Target, the ribonuclease VapC: MTVLDAYAVLALLKGEPAAEPVAQLLGDDPNVFLTPLGVAEVLDHLVRIEKATDEEAALDLAQLGLADPPALDETVATRAGLLRARHYHRTRRAVSLADCVVAVVARSAKTAVATSDPHLLELCHDEGIDVIVLPDSTGRIWSPPR

Starting antibody Fv, numbered sequentially along each of VH and VL: VH: QVQLQESGPGLVKPSETLSLTCTVSGFNIRKMVAHWVRQAPGKGLEWLGVILGAGLTRYNTPFTSRLTISVDTSKNQFSLKLSSVTAADTAVYYCARDQALTLDHWGQGTLVTVSS VL: EIVLTQSPDFQSVTPKEKVTITCRASQSVGSGLHWYQQKPDQSPKLLIKHVSLLESGIPSRFSGSGSGTDFTLTINSLEAEDAATYYCQQSKSRPWTFGQGTKLEIK

A model of the two together, with the target as the first chain:
């Protein structure tokens, strides 16, 4: 199983540098998913930024064939909130609540996080959560600190 | 292993409705995204439309008034109906599975000839 | 609608040669460009996805490259079984479109 953040999904749909490795993940693993907040973030971006209709955005997301996400229940929310409280810094580690839900879900499912976001990657590194590092919009690959 | 198989009448009269089915095996049809693509004899490939296992569709613009793509999950089948056909609709019709924006499995195709 | 134009339309080739087929898009498709092989009387077969990623089971003599509007399929050492028609396809925008095809024949 692999959890994608919203940017990874958007990179596939928009044809950015992460598109190829995300497509490979989808081909290799039948259990790749996006969290419920990730779904919300992708749809908001497609409609508001890319100017898709609601129906087109829903179709774009559905064509990826993602596995059903785990529920966002109070247990996940509690763990995500406390994880963010432990890691968040406005400039040095600007992780969102959605990023922290991704990390909590990945830990609970014993699965990897696929992301290009250096803040989420640093959080996962410090928490011992497995990662699949994706290239960012410029093609750059994050490396763990020394 | 995913398999798709098109079936339907090989001959259809002008002005009638072309009706085809695509039978799916080896994959959960509720999770499937399927496309219909056709190829006129000696010509290239033409995208007709897409359907989700949940029933949402999108059609190529010239076909929006004549084309219906549907799904019957109890039979593990997708269907295509094209109304008011002419000789220009003579083609091999394919169904294909969408995986991450690619058509990774195709049926064998079925030739439909529109003729009196 | 995005138009894909392949070059050449037809090529007669000798085994073991390097073959290059190009696909030009009328507007950027990013990395949403894929290649299919179709042998006579067969359905199309996915060959390369997302510009350069080989589909499982496809021989390594096939490769893809390009970005934006200009893309290339390369067969590095042609084999007799590679005689087929090759199509590029874009998935950036609906309707999905295919190139007109490039037919390769063996001399």
């Amino acid at each position: 199983m692999t959890v994608l953040d919203a940017y990874a999904v958007l990179a596939l749909l928009k044809g950015e540098p992460a598109a190829e490795p995300v497509a490979q993940l989808l081909g290799d693993d039948p259990n790749v998913f996006l969290t419920p907040l990730g779904v919300a973030e992708v749809l908001d971006h497609l409609v508001r930024i890319e100017k898709a209709t609601d129906e087109e955005a829903a179709l774009d997301l559905a064509q990826l064939g993602l596995a059903d996400p785990p529920a966002l229940d109070e247990t996940v929310a509690t763990r995500a909130g406390l994880l963010r409280a432990r890691h968040y810094h406005r400039t040095r580690r600007a992780v969102s609540l959605a990023d922290c839900v991704v990390a909590v879900v990945a830990r609970s499912a014993k699965t990897a996080v696929a992301t290009s976001d250096p803040h989420l990657l640093e959080l996962c590194h410090d928490e011992g959560i497995d990662v699949i590092v994706l290239p960012d919009s410029t093609g750059r690959i994050w490396s763990p600190p020394r | 292993q995913v398999q798709l198989q098109e079936s339907g009448p090989g001959l259809v009269k002008p002005s009638e409705t072309l009706s085809l089915t695509c039978t799916v095996s080896g994959f959960n049809i509720r999770k499937m995204v399927a496309h219909w693509v056709r190829q006129a004899p000696g010509k290239g490939l033409e995208w007709l439309g897409v359907i989700l296992g949940a029933g949402l569709t999108r059609y190529n613009t010239p076909f929006t008034s004549r084309l219906t793509i549907s799904v019957d999950t109890s039979k593990n089948q997708f269907s295509l109906k094209l109304s008011s056909v002419t000789a220009a609709d003579t083609a091999v019709y394919y169904c294909a599975r969408d995986q991450a924006l690619t058509l990774d499995h195709w049926g064998q195709g079925t030739l439909v000839t529109v003729s009196s | 609608e995005i138009v894909l134009t392949q070059s050449p339309d037809f090529q007669s080739v000798t085994p073991k040669e390097k073959v290059t087929i190009t696909c030009r898009a009328s507007q950027s498709v990013g990395s949403g460009l894929h290649w299919y092989q179709q042998k006579p009387d067969q359905s199309p077969k996915l060959l390369i996805k997302h510009v350069s990623l080989l589909e499982s089971g496809i021989p390594s003599r096939f490769s893809g490259s390009g970005s934006g509007t200009d893309f290339t399929l390369t067969i590095n050492s042609l084999e007799a079984e590679d005689a087929a028609t090759y199509y590029c396809q874009q998935s950036k925008s609906r309707p999905w479109t295919f190139g007109q095809g490039t037919k390769l024949e063996i001399k």

All complexes here are modelled, and the binding outcomes are predicted from them rather than measured.

## Round 1

Problem: VL Gly32, in CDR-L1, has no lasting target contact. Does Gly32Asn make the binder stick better in the model?

Solution: Yes, predicted binding improves greatly, and this becomes the template for further mutations. Asn32 hydrogen-bonds to the backbone of target Leu12, and VL Ser31 gains a backbone bond with target Gly15. Replacing flexible glycine may steady the loop and fill a gap.

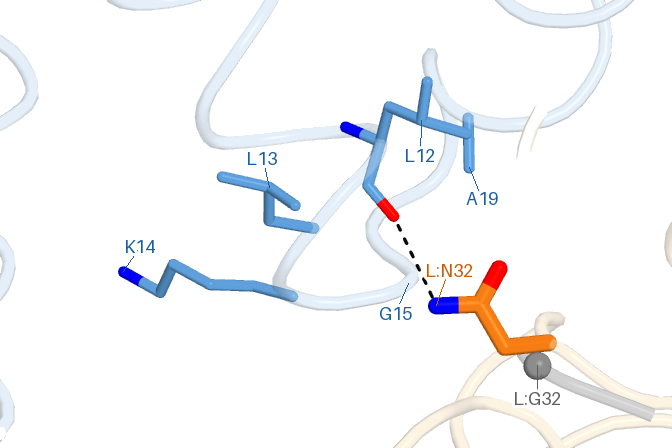
VL Gly32Asn near target Leu12 and Gly15, with the old residue gray, the new one orange and the target blue. Dashes in these pictures mark polar contacts in a single prediction; some don't hold up in repeat predictions, and the text doesn't count them.

## Round 2

Problem: VH Arg58 forms a salt bridge with target Glu56 and touches Leu59, while VL Lys92 rests against target Lys14. Would VH Arg58His with VL Lys92Asp be predicted to bind more weakly or more strongly?

Solution: Much more weakly, by prediction, so the template stands. His58 keeps only the Leu59 contact, and Asp92 lets go of Lys14. Either loss could be responsible.

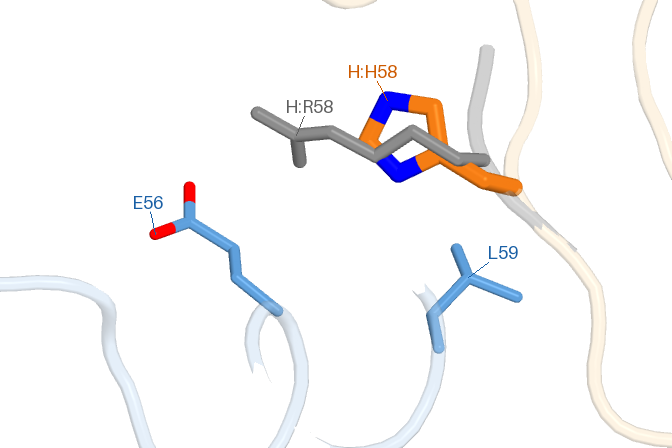
VH Arg58His near target Glu56 and Leu59.

## Round 3

Problem: VH Asp98 and VL Arg94 both hydrogen-bond to target Gln63, and Arg94 also pairs with target Asp60 and touches Leu59. Gain, loss or no change from VH Asp98Asn with VL Arg94Gly?

Solution: A large predicted loss, and both are dropped. Asn98 touches Gln63 without bonding, and Gly94 holds nothing. Losing a salt bridge and two hydrogen bonds together probably explains it.

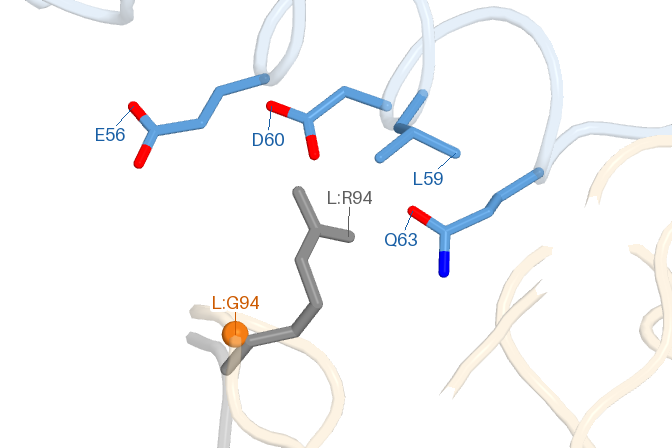
VL Arg94Gly near target Leu59, Asp60 and Gln63.

## Round 4

Problem: VL Lys92 lies against target Lys14. Does Lys92Tyr weaken or strengthen the modelled grip?

Solution: Neither; the predicted grip is essentially unchanged, and the template stays. Tyrosine also touches Lys14, suggesting that this contact needs no charge.

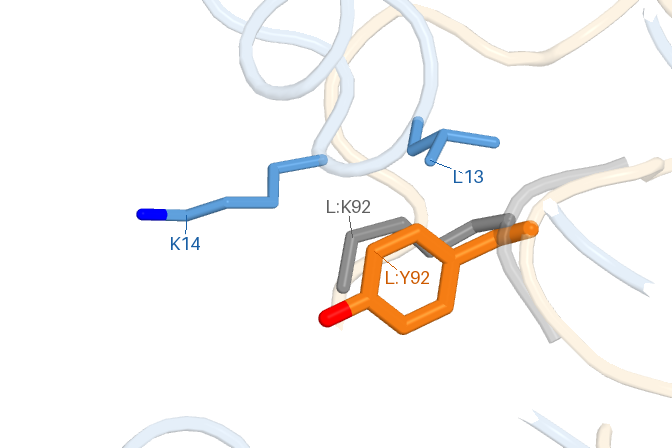
VL Lys92Tyr near target Leu13 and Lys14.

## Round 5

Problem: VL Arg94, in CDR-L3, engages target Leu59, Asp60 and Gln63. Which way does predicted affinity move with Arg94Trp?

Solution: Downward in the model, so arginine stays. Tryptophan touches target Glu56, Leu59 and Gln63 and hydrogen-bonds to Asp60. That apparently cannot replace the salt bridge and the bond to Gln63.

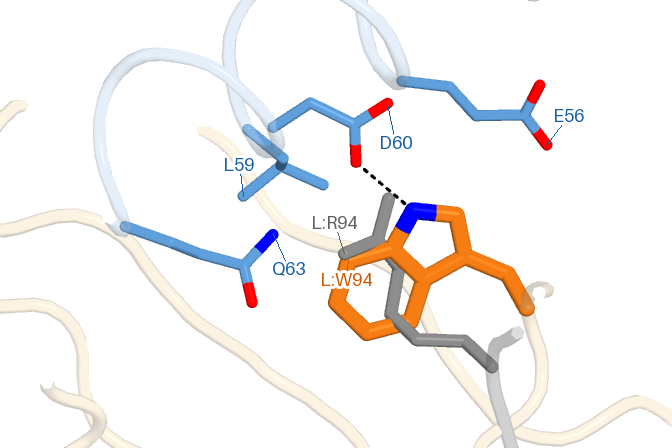
VL Arg94Trp near target Glu56, Leu59, Asp60 and Gln63.

## Round 6

Problem: VH Leu52, in CDR-H2, touches target Leu59 and Ala62, and VL Lys92 touches target Lys14. Does VH Leu52Asp with VL Lys92Tyr improve modelled binding?

Solution: Yes, predicted binding improves, and both enter the template. Each keeps its neighbours, while VH Arg58 gains a hydrogen bond to target Thr53 and VH Val33 reaches target Ala62. Since Lys92Tyr alone is neutral, Asp52 is the likelier cause, perhaps by resettling its loop.

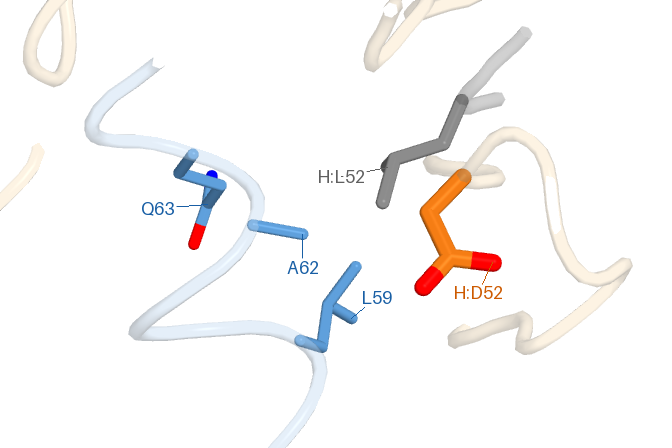
VH Leu52Asp near target Leu59 and Ala62.

## Round 7

Problem: VL Leu53 lies along target Glu20, Ala23 and Gln24, and VL Tyr92 meets target Lys14. Would Leu53Gln with Tyr92Phe be expected to bind more weakly or more strongly?

Solution: More weakly, the model suggests, and neither is kept. Gln53 bonds to the Glu20 backbone but leaves Ala23, and Phe92 only grazes Lys14. Poorer packing at either site could be the cause.

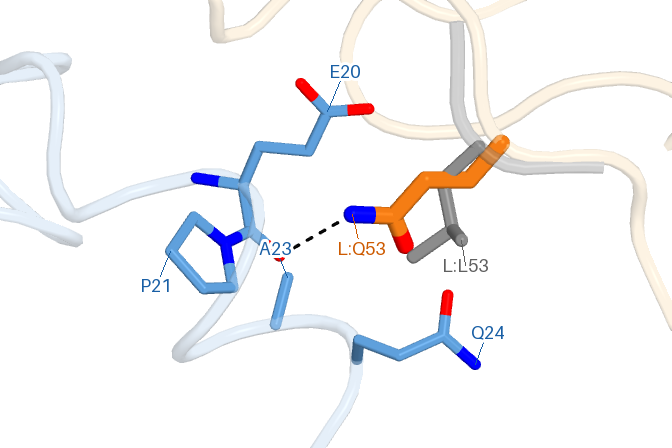
VL Leu53Gln near target Glu20, Ala23 and Gln24.

## Round 8

Problem: VH Asp98 hydrogen-bonds to target Gln63, and VL Ser31 bonds twice to the backbone of target Gly15. Gain, loss or no change from VH Asp98Leu with VL Ser31Asn?

Solution: A large predicted loss, so the template stands. Leu98 touches Gln63 but cannot bond to it, and Asn31 keeps only the backbone-to-backbone bond. A greasy side chain against a polar amide may be costly, though neither mutation is isolated.

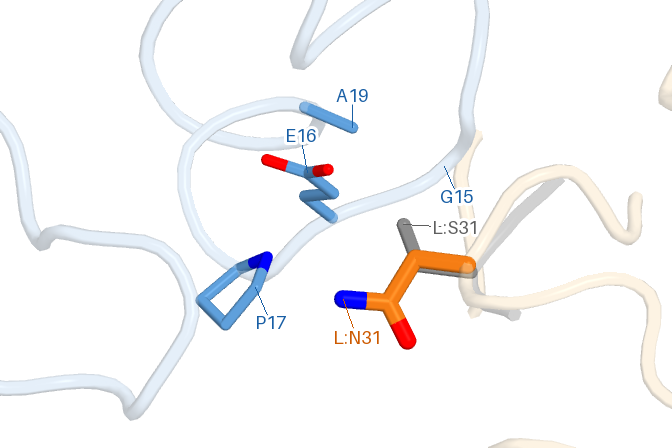
VL Ser31Asn near target Gly15 and Glu16.

## Round 9

Problem: VH Arg58 pairs with target Glu55 and Glu56, bonds to Thr53 and touches Leu59, while VH Asp98 bonds to target Gln63. Does Arg58Lys with Asp98Ser weaken or strengthen the modelled grip?

Solution: It weakens the predicted grip, and both are dropped. Lys58 retains only the Glu56 salt bridge, and Ser98 scarcely reaches Gln63. This round alone cannot tell which loss matters.

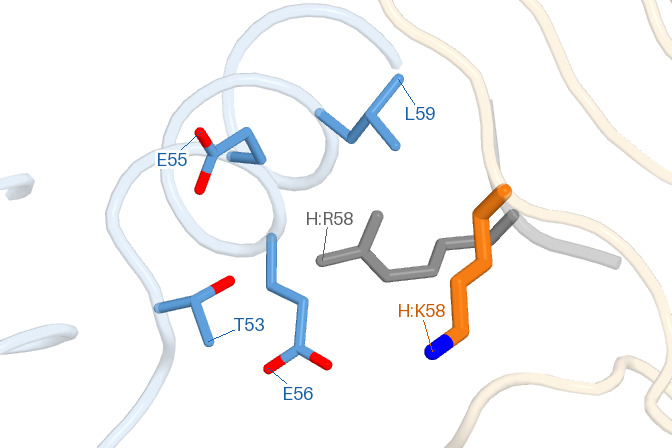
VH Arg58Lys near target Thr53, Glu55 and Glu56.

## Round 10

Problem: VH Val50 touches target Leu59, and VH Ala100 touches target Leu26 and shares a backbone bond with Gln63. Which way does predicted affinity move with Val50Phe and Ala100Trp?

Solution: Sharply downward in the model, so neither is kept. Phe50 adds target Gln63, and Trp100 spreads over target Leu12, Ala23, Leu26, Val32 and Leu66. However, VH Asp52 loses target Leu59 and Ala62, so the added bulk may push that part of the interface apart.

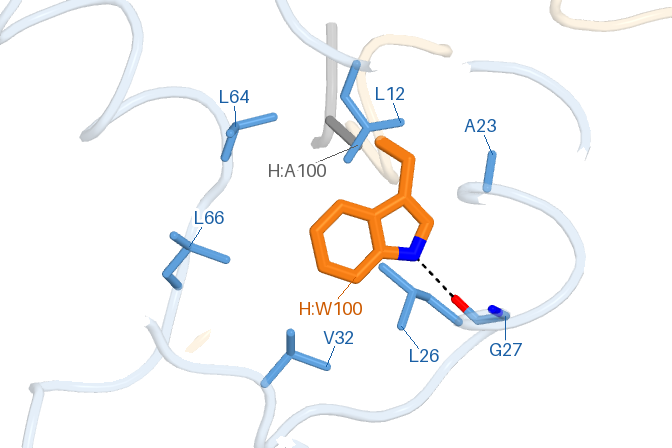
VH Ala100Trp near target Leu12, Ala23, Leu26, Val32 and Leu66.

## Round 11

Problem: VL Tyr92 rests against target Lys14. Does Tyr92Leu make the binder stick better in the model?

Solution: No, predicted binding stays roughly where it is, and tyrosine remains. Leucine also touches Lys14, so an aromatic ring seems unnecessary.

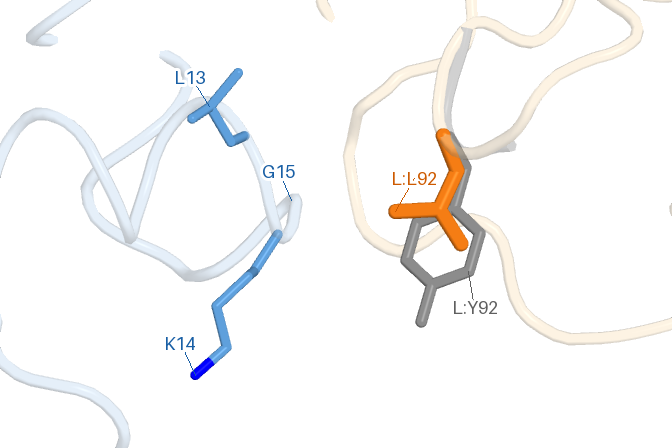
VL Tyr92Leu near target Lys14.

## Round 12

Problem: VH Gln99, in CDR-H3, only brushes target Leu26 and Gln63. Would Gln99His be predicted to bind more weakly or more strongly?

Solution: Probably neither; the predictions are roughly equal, and the template stays. Histidine bonds to the Leu26 backbone while VL His50 loses target Glu20, changes that may offset each other.

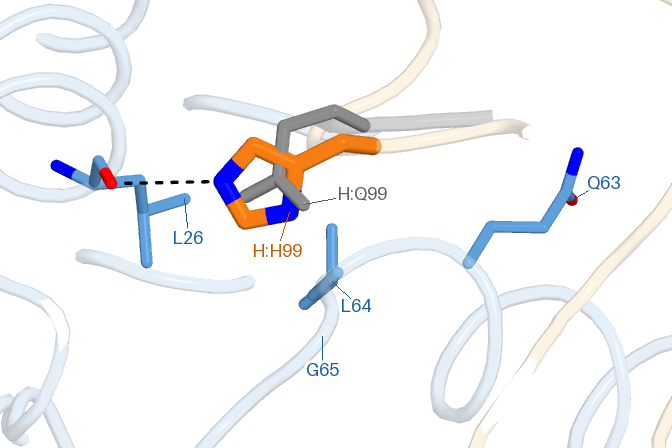
VH Gln99His near target Leu26 and Gln63.

## Round 13

Problem: VL Arg94 still holds target Leu59, Asp60 and Gln63. Gain, loss or no change from Arg94Asn?

Solution: A predicted loss, so arginine remains. Asparagine makes no lasting contact, probably because it lacks both the reach and the charge to pair with Asp60.

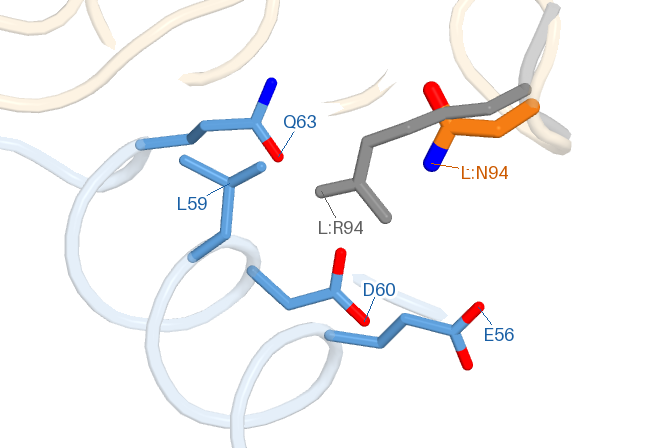
VL Arg94Asn near target Leu59, Asp60 and Gln63.

## Round 14

Problem: VL Ser31 bonds to target Gly15 through both backbone and side chain. Does Ser31Gly weaken or strengthen the modelled grip?

Solution: Neither, by prediction, and serine stays. Glycine preserves the backbone bond, so the hydroxyl appears dispensable.

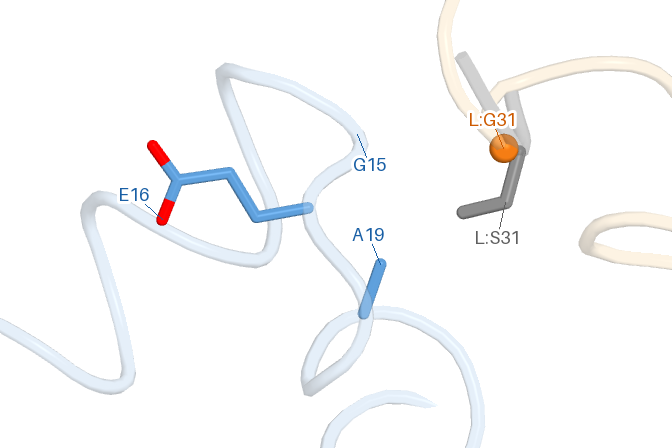
VL Ser31Gly near target Gly15 and Glu16.

## Round 15

Problem: VH Met32, in CDR-H1, makes no consistent target contact. Which way does predicted affinity move with Met32Ile?

Solution: Nowhere; the prediction stays about level, and the template is unchanged. Isoleucine does not engage the target either, which likely explains it.

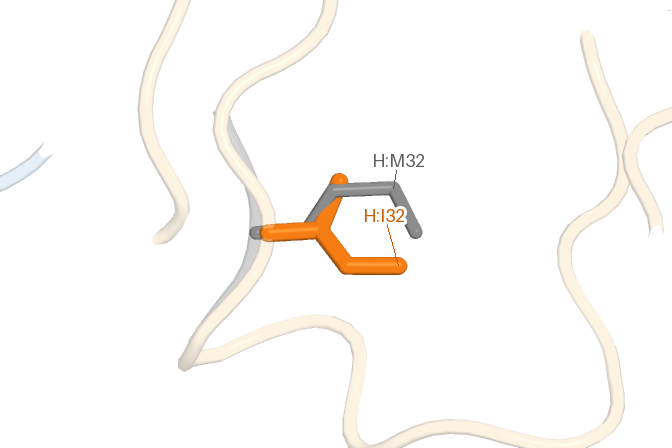
VH Met32Ile, with no target residue close enough to show.

## Round 16

Problem: VH Arg58 engages target Thr53, Glu55, Glu56 and Leu59. Does Arg58Lys alone improve modelled binding?

Solution: No, predicted binding is about the same, and arginine stays. Lysine keeps just the Glu56 salt bridge, which seems sufficient. This points to VH Asp98Ser as the likelier cause of the loss in round 9.

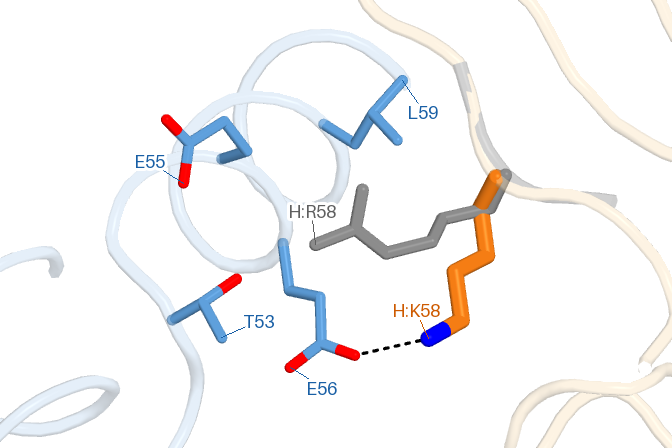
VH Arg58Lys near target Thr53, Glu55, Glu56 and Leu59.

## Round 17

Problem: VL Asn32 hydrogen-bonds to the backbone of target Leu12 and Leu13. Would Asn32Leu be expected to bind more weakly or more strongly?

Solution: Probably neither; it is predicted to be roughly equal and is not adopted. Leucine gives up those bonds and leans on target Gly15. The gain in round 1 may therefore owe more to replacing glycine than to any particular hydrogen bond.

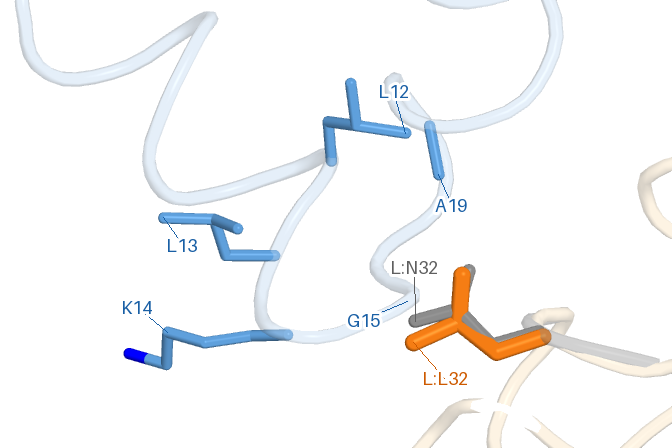
VL Asn32Leu near target Leu12, Leu13 and Gly15.

## What the predictions favor

The best design carries VL Gly32Asn, VH Leu52Asp and VL Lys92Tyr, and is predicted to bind far better than the start, with a confidently modelled interface.

Its sequence: VH: QVQLQESGPGLVKPSETLSLTCTVSGFNIRKMVAHWVRQAPGKGLEWLGVIDGAGLTRYNTPFTSRLTISVDTSKNQFSLKLSSVTAADTAVYYCARDQALTLDHWGQGTLVTVSS VL: EIVLTQSPDFQSVTPKEKVTITCRASQSVGSNLHWYQQKPDQSPKLLIKHVSLLESGIPSRFSGSGSGTDFTLTINSLEAEDAATYYCQQSYSRPWTFGQGTKLEIK

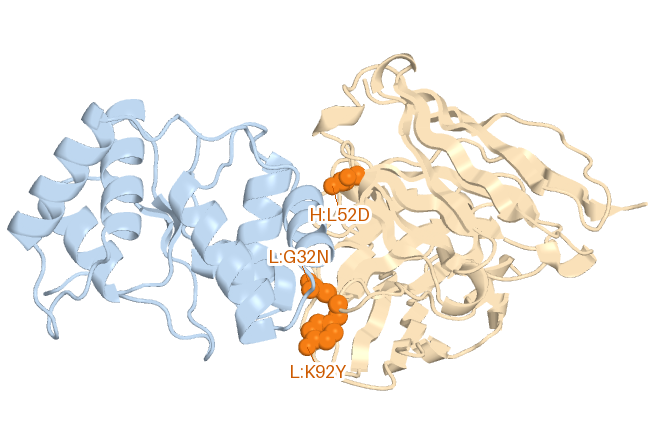
The final complex, with the target pale blue, the binder pale orange and the mutated side chains as orange spheres.

Along the target helix from Glu55 to Gln63, the predictions favor charged and polar partners. The clearest is VL Arg94, which reaches target Asp60 and Gln63. VH Asp98 probably matters as a second partner for Gln63, either arginine or lysine at VH 58 serves target Glu56, and aspartate appears preferable to leucine at VH 52.

Near target Leu12 to Gly15, they favor a side chain at VL 32, either asparagine or leucine, over glycine. VL 92 accepts lysine, tyrosine or leucine, and VL 31 accepts serine or glycine.

They argue against replacing VL Arg94. On the less certain evidence of paired mutations, they also discourage replacing VH Asp98, making VL Leu53 polar, or putting large rings at both VH 50 and VH 100, even though those rings add contacts.